# Mutations in a minibinder against an HxlR-type helix-turn-helix protein

The target was an HxlR-type helix-turn-helix (HTH) domain-containing protein from Pseudomonadota. The site considered here spanned helices, strands and adjoining loops.

Target sequence: MTLNAKNDKYGCPVCEKIAREEGLMNDVDDTPYCPVEKTLSLIGGKYKALILWRLMEGPMRFSQLARIVTGATPRTLTRQLRELEDDHLVHRHVYAEVPVRVEYSLTPQGESIYPILASMYRWGSGYLKAHGKKVGCAMKPPAGMETEEEDEAAAA

Starting minibinder, 87 residues: MSELDRLIERVGLEVLDEALRIRGYSEEERERARAFFRARFPEFRRYVLSELERRGRVDEEAIREIFMDVFMTAKDPYFDELIRRYA

All structures and outcomes below were computed, and none was measured. Each mutant was built on, and compared with, the best design up to that point, termed the baseline. Mutations always refer to the binder.

## 1. E18I+K75M

E18 in helix 1 and K75 in a loop had no assignable partners, because the starting design could not be placed reliably on the target. With both charged residues made hydrophobic, predicted binding weakened. The mutant's placement was also uncertain, so contacts offered no explanation.

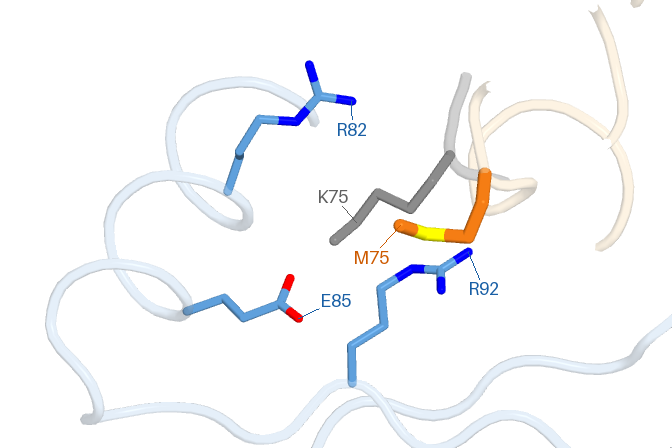
K75M near target R82, E85 and R92, with the old side chain in gray, the new one in orange and target residues in blue. The close-ups each come from a single predicted structure, whose polar contacts are dashed; some don't hold up in repeat predictions, and the text doesn't count them.

## 2. R21W+D69K

This mutant put a bulky aromatic ring in helix 1 and reversed a charge in helix 3, at positions with no established contacts. The pair lowered predicted affinity. No dependable binding mode emerged, and the two effects could not be separated.

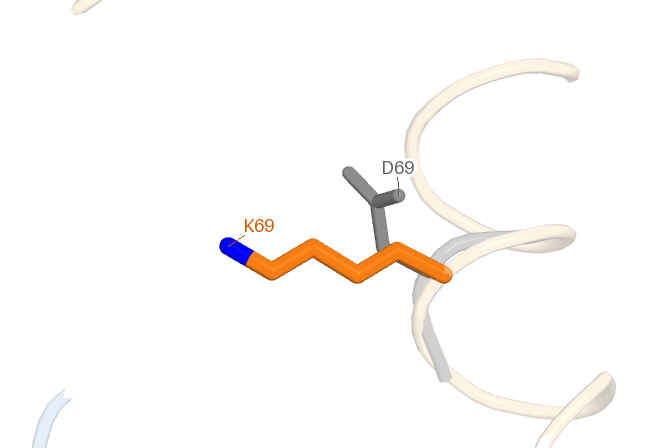
D69K, with the old binder superposed on the new pose and no target residue close enough to draw.

## 3. D69E

D69, whose partners were still undefined, was lengthened by one methylene group while keeping its charge. With D69E in place, the binder was predicted to underperform the baseline. The complex remained unresolved, leaving the cause unclear.

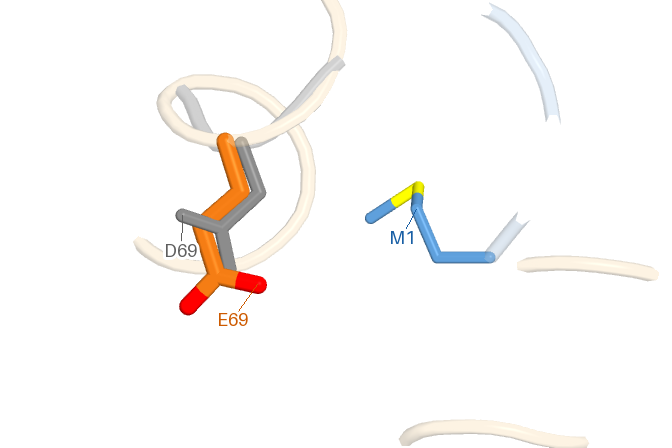
D69E and target M1, with the old binder superposed on the new pose.

## 4. T73F

T73 in helix 3, likewise without known partners, was exchanged for a large aromatic residue. The prediction judged T73F unfavorable for binding. F73 could not be located reliably against the target, so no structural reason could be given.

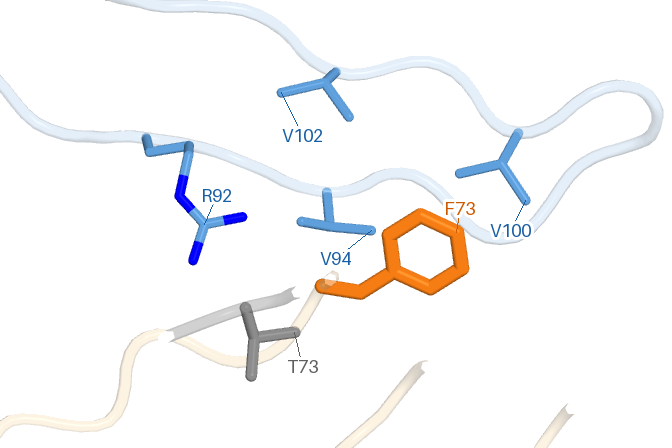
T73F with target R92, V94, V100 and V102, with the old binder superposed on the new pose.

## 5. D69Y

Here D69, still unplaced, gave up its carboxylate for a neutral phenol ring. The variant was predicted to bind less tightly than the baseline. Its orientation was again uncertain, and the starting design was retained.

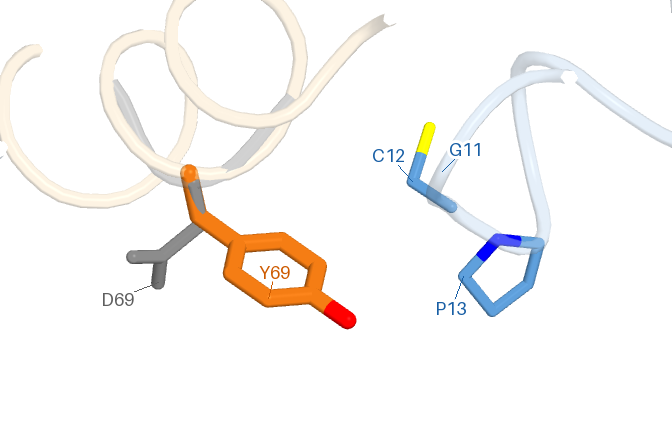
D69Y with target G11, C12 and P13, with the old binder superposed on the new pose.

## 6. V48A+T73S

Two β-branched residues without defined target contacts, V48 in helix 2 and T73 in helix 3, were made smaller. Predicted binding improved greatly, and this mutant became the baseline.

The binder now adopted a credible pose. S73 packed against target V102 and Y104 and formed a backbone hydrogen bond with target R92, while A48 made no consistent target contact. A small residue at 73 may have let helix 3 settle against the target's strands, which would also fit the result for T73F. V48A might instead have helped by adjusting the binder's own packing, and neither mutation was tested alone.

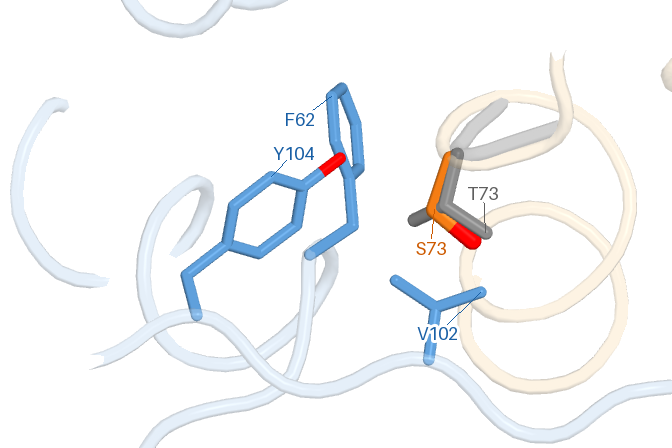
T73S with target F62, V102 and Y104.

## 7. M72L+L82I

M72 in helix 3 packed against target F62 and P74, whereas L82 in helix 4 had no persistent target partner. The two substitutions sharply lowered predicted affinity. L72 kept the same partners and I82 made no lasting contact, so the interface did not explain the loss. One possibility was that β-branched isoleucine disturbed the packing of helix 4.

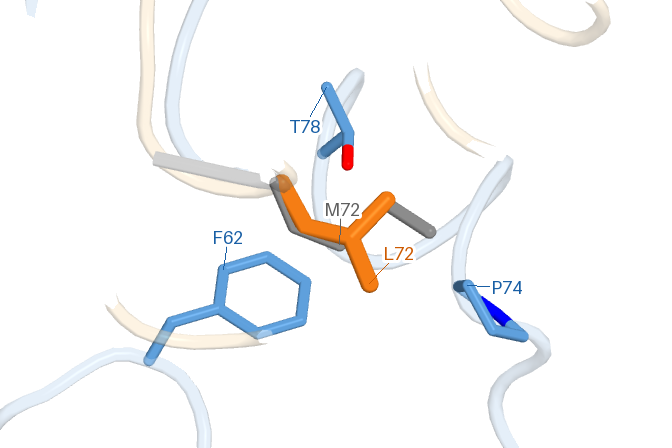
M72L with target F62, P74 and T78.

## 8. R23H+E61R

R23 in helix 1 grazed target T78, and E61 in helix 3 had no regular contact with the target. With both mutations in place, the binder roughly matched the baseline in the prediction and was not carried forward. H23 brushed target R82, and the binder's new R61 lay near the like-charged target R67. Both positions appeared peripheral, although opposing effects could have cancelled.

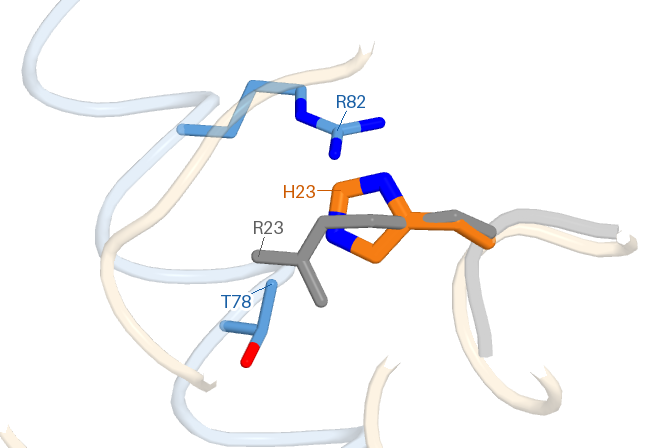
R23H with target T78 and R82.

## 9. E43G+Y78T

E43 in helix 2 made marginal contact with target V98, and Y78 in helix 4 packed against target V100. The pair was predicted to be strongly detrimental to binding. Neither G43 nor T78 held a contact with the target. Threonine was probably too short to replace the ring against V100, and glycine may have destabilized helix 2, so either could have been responsible.

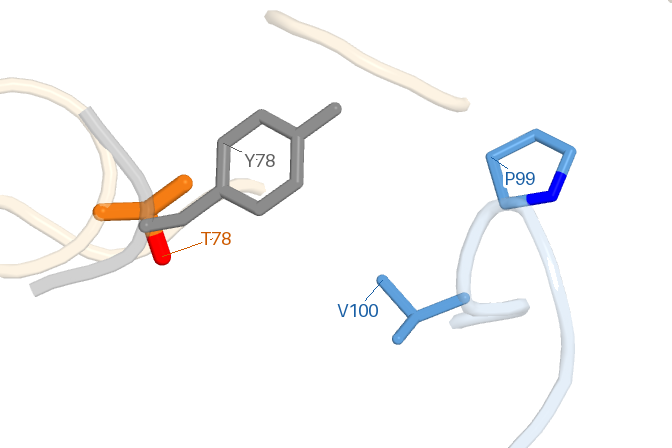
Y78T with target P99 and V100.

## 10. D76E

D76 in helix 4 made no sustained contact with the target. The variant carrying the longer glutamate was predicted to bind far more tightly, and it became the baseline, retaining V48A+T73S. E76 formed a salt bridge with target R82. Since the charge was unchanged, the likely advantage was reach: one extra methylene brought the carboxylate within range of the arginine.

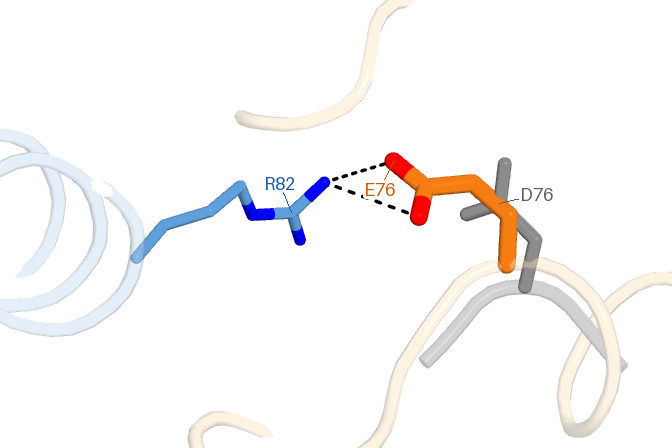
D76E with target R82.

## 11. D69Q

In the current baseline, D69 formed a salt bridge with target R61 and packed against target R61 and S63. It also hydrogen-bonded to the S63 side chain and to the backbone of target F62 and S63. With D69Q, predicted binding weakened drastically, and the binder no longer had a reliable pose.

A short carboxylate seemed well suited to accepting backbone hydrogen bonds while pairing with arginine, and glutamine is both longer and neutral. Lysine, tyrosine and even glutamate had also fared worse here, suggesting that length mattered as well as charge, though those mutants predated a defined pose.

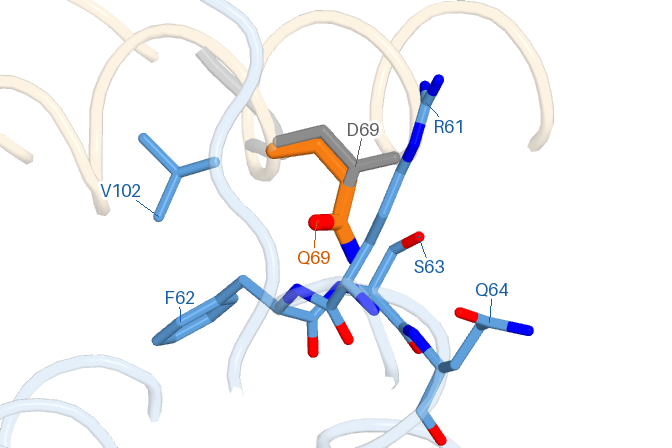
D69Q with target R61, F62, S63, Q64 and V102, with the variant superposed on the earlier design's pose.

## 12. E51N+E65R

E51 in helix 2 formed a salt bridge with target R61. E65 in helix 3 formed one with target R67 and packed against target S63. Neutralizing the first and reversing the second greatly reduced predicted affinity.

N51 only skimmed R61, while R65 packed against S63 and the like-charged R67. Elsewhere, binder M68 lost its packing on S63, and binder R57 was no longer close to R67. The lost salt bridges and added repulsion probably explained the decline, although each mutation's share was unknown.

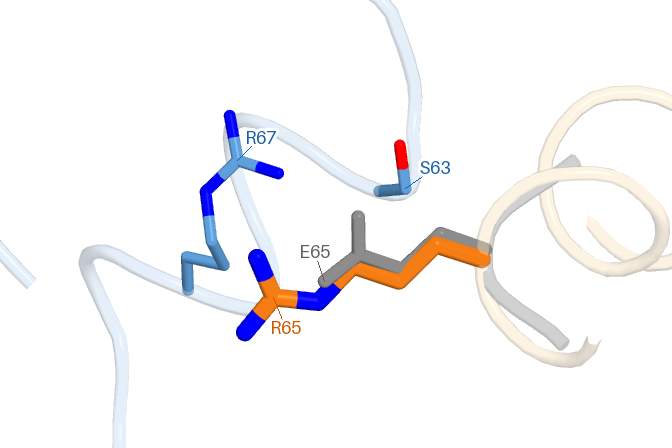
E65R with target S63 and R67.

## 13. R23H+A74Q

R23 now lay near the like-charged target R82, and A74, in a loop, lightly touched target R92. With these mutations in place, the binder was predicted to perform about as well as the baseline, which was kept.

H23 grazed target T78 and R82, and Q74 grazed target R92, V100 and V102. Binder I22 gained packing on target T78, but binder F44, M68 and Y78 lost theirs on target P99, S63 and V100, respectively. These losses may have offset the new packing and any relief of repulsion.

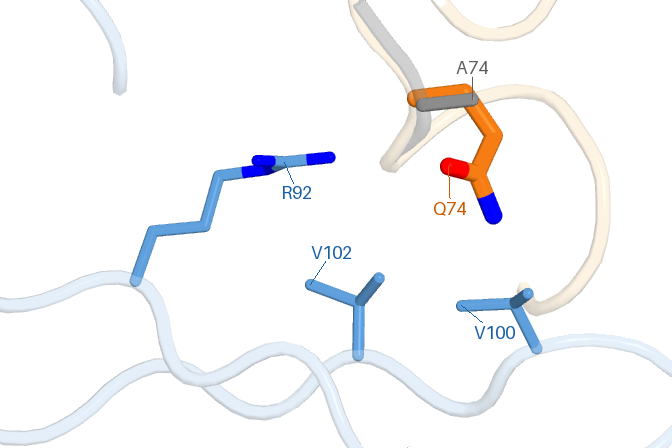
A74Q with target R92, V100 and V102.

## 14. K75Y

K75 formed a salt bridge with target E85 and packed against target R92 despite their shared charge. The model rated K75Y highly unfavorable for binding, and the mutant could not be positioned with confidence. Lysine probably suited this spot because its flexible chain could lie along R92 while its amine reached E85. Tyrosine lacked that charge, as had methionine in the first mutant, which also carried E18I and had no defined pose.

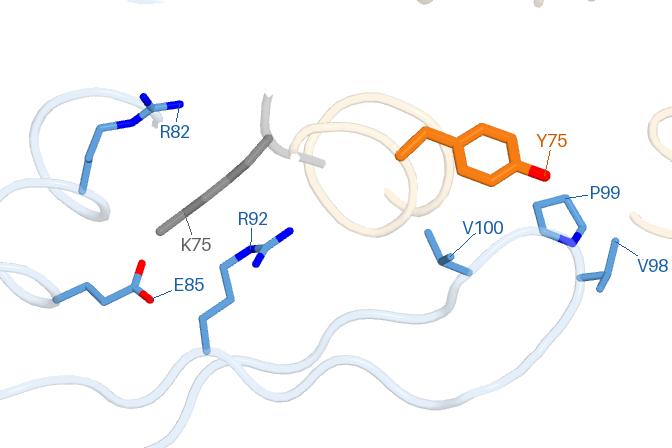
K75Y with target R82, E85, R92, V98, P99 and V100, with the variant superposed on the earlier design's pose.

## 15. V70I+M72L

In helix 3, V70 packed against target P99, and M72 against target F62 and P74. The double mutant was predicted to bind about as tightly as the baseline and was not adopted. I70 and L72 kept the same partners, suggesting that these nonpolar contacts tolerated modest changes in shape. This pointed to L82I as the likelier liability in mutant 7, although the backgrounds differed.

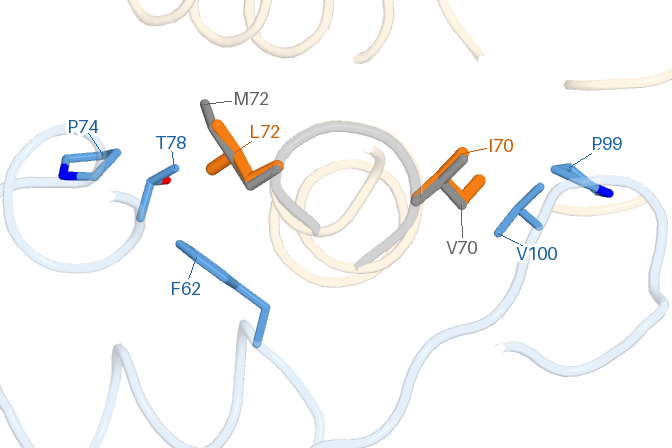
M72L and V70I with target F62, P74, T78, P99 and V100.

## The best design and what the predictions favored

The best design was V48A+T73S+D76E. It had a confidently modelled interface and was predicted to bind far better than the starting design.

Final sequence: MSELDRLIERVGLEVLDEALRIRGYSEEERERARAFFRARFPEFRRYALSELERRGRVDEEAIREIFMDVFMSAKEPYFDELIRRYA

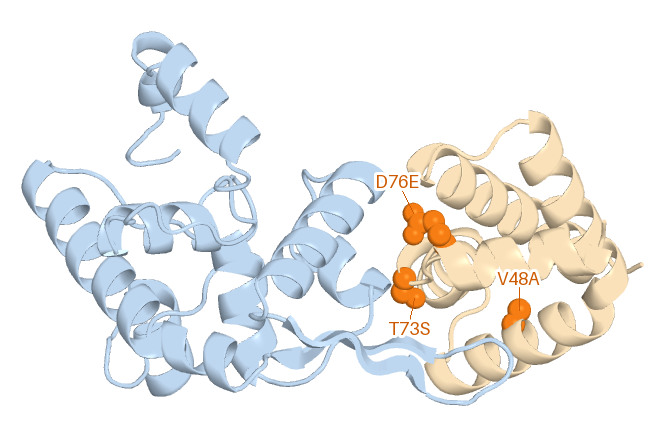
The final complex, with the target in pale blue, the binder in pale orange and side chains that differ from the start as orange spheres.

The predictions favored a binder that met this arginine-rich surface with carboxylates of suitable length: aspartate at 69 for target R61 and the F62–S63 backbone, and glutamate at 76 for target R82. Glutamates at 51 and 65, tested only together, paired with target R61 and R67, while lysine at 75 complemented target E85.

The preferred design also had a small serine at 73 against target V102 and Y104, accompanied by alanine at 48. Aliphatic residues at 70 and 72 covered target P99, F62 and P74 with some latitude in shape, and tyrosine at 78 covered target V100.

The models argued against replacing D69, placing aromatic rings at 73 or 75, or removing the acidic pair at 51 and 65. They also disfavored E43G+Y78T and, more tentatively, L82I, which suggested that residues away from the interface also needed to be changed with care.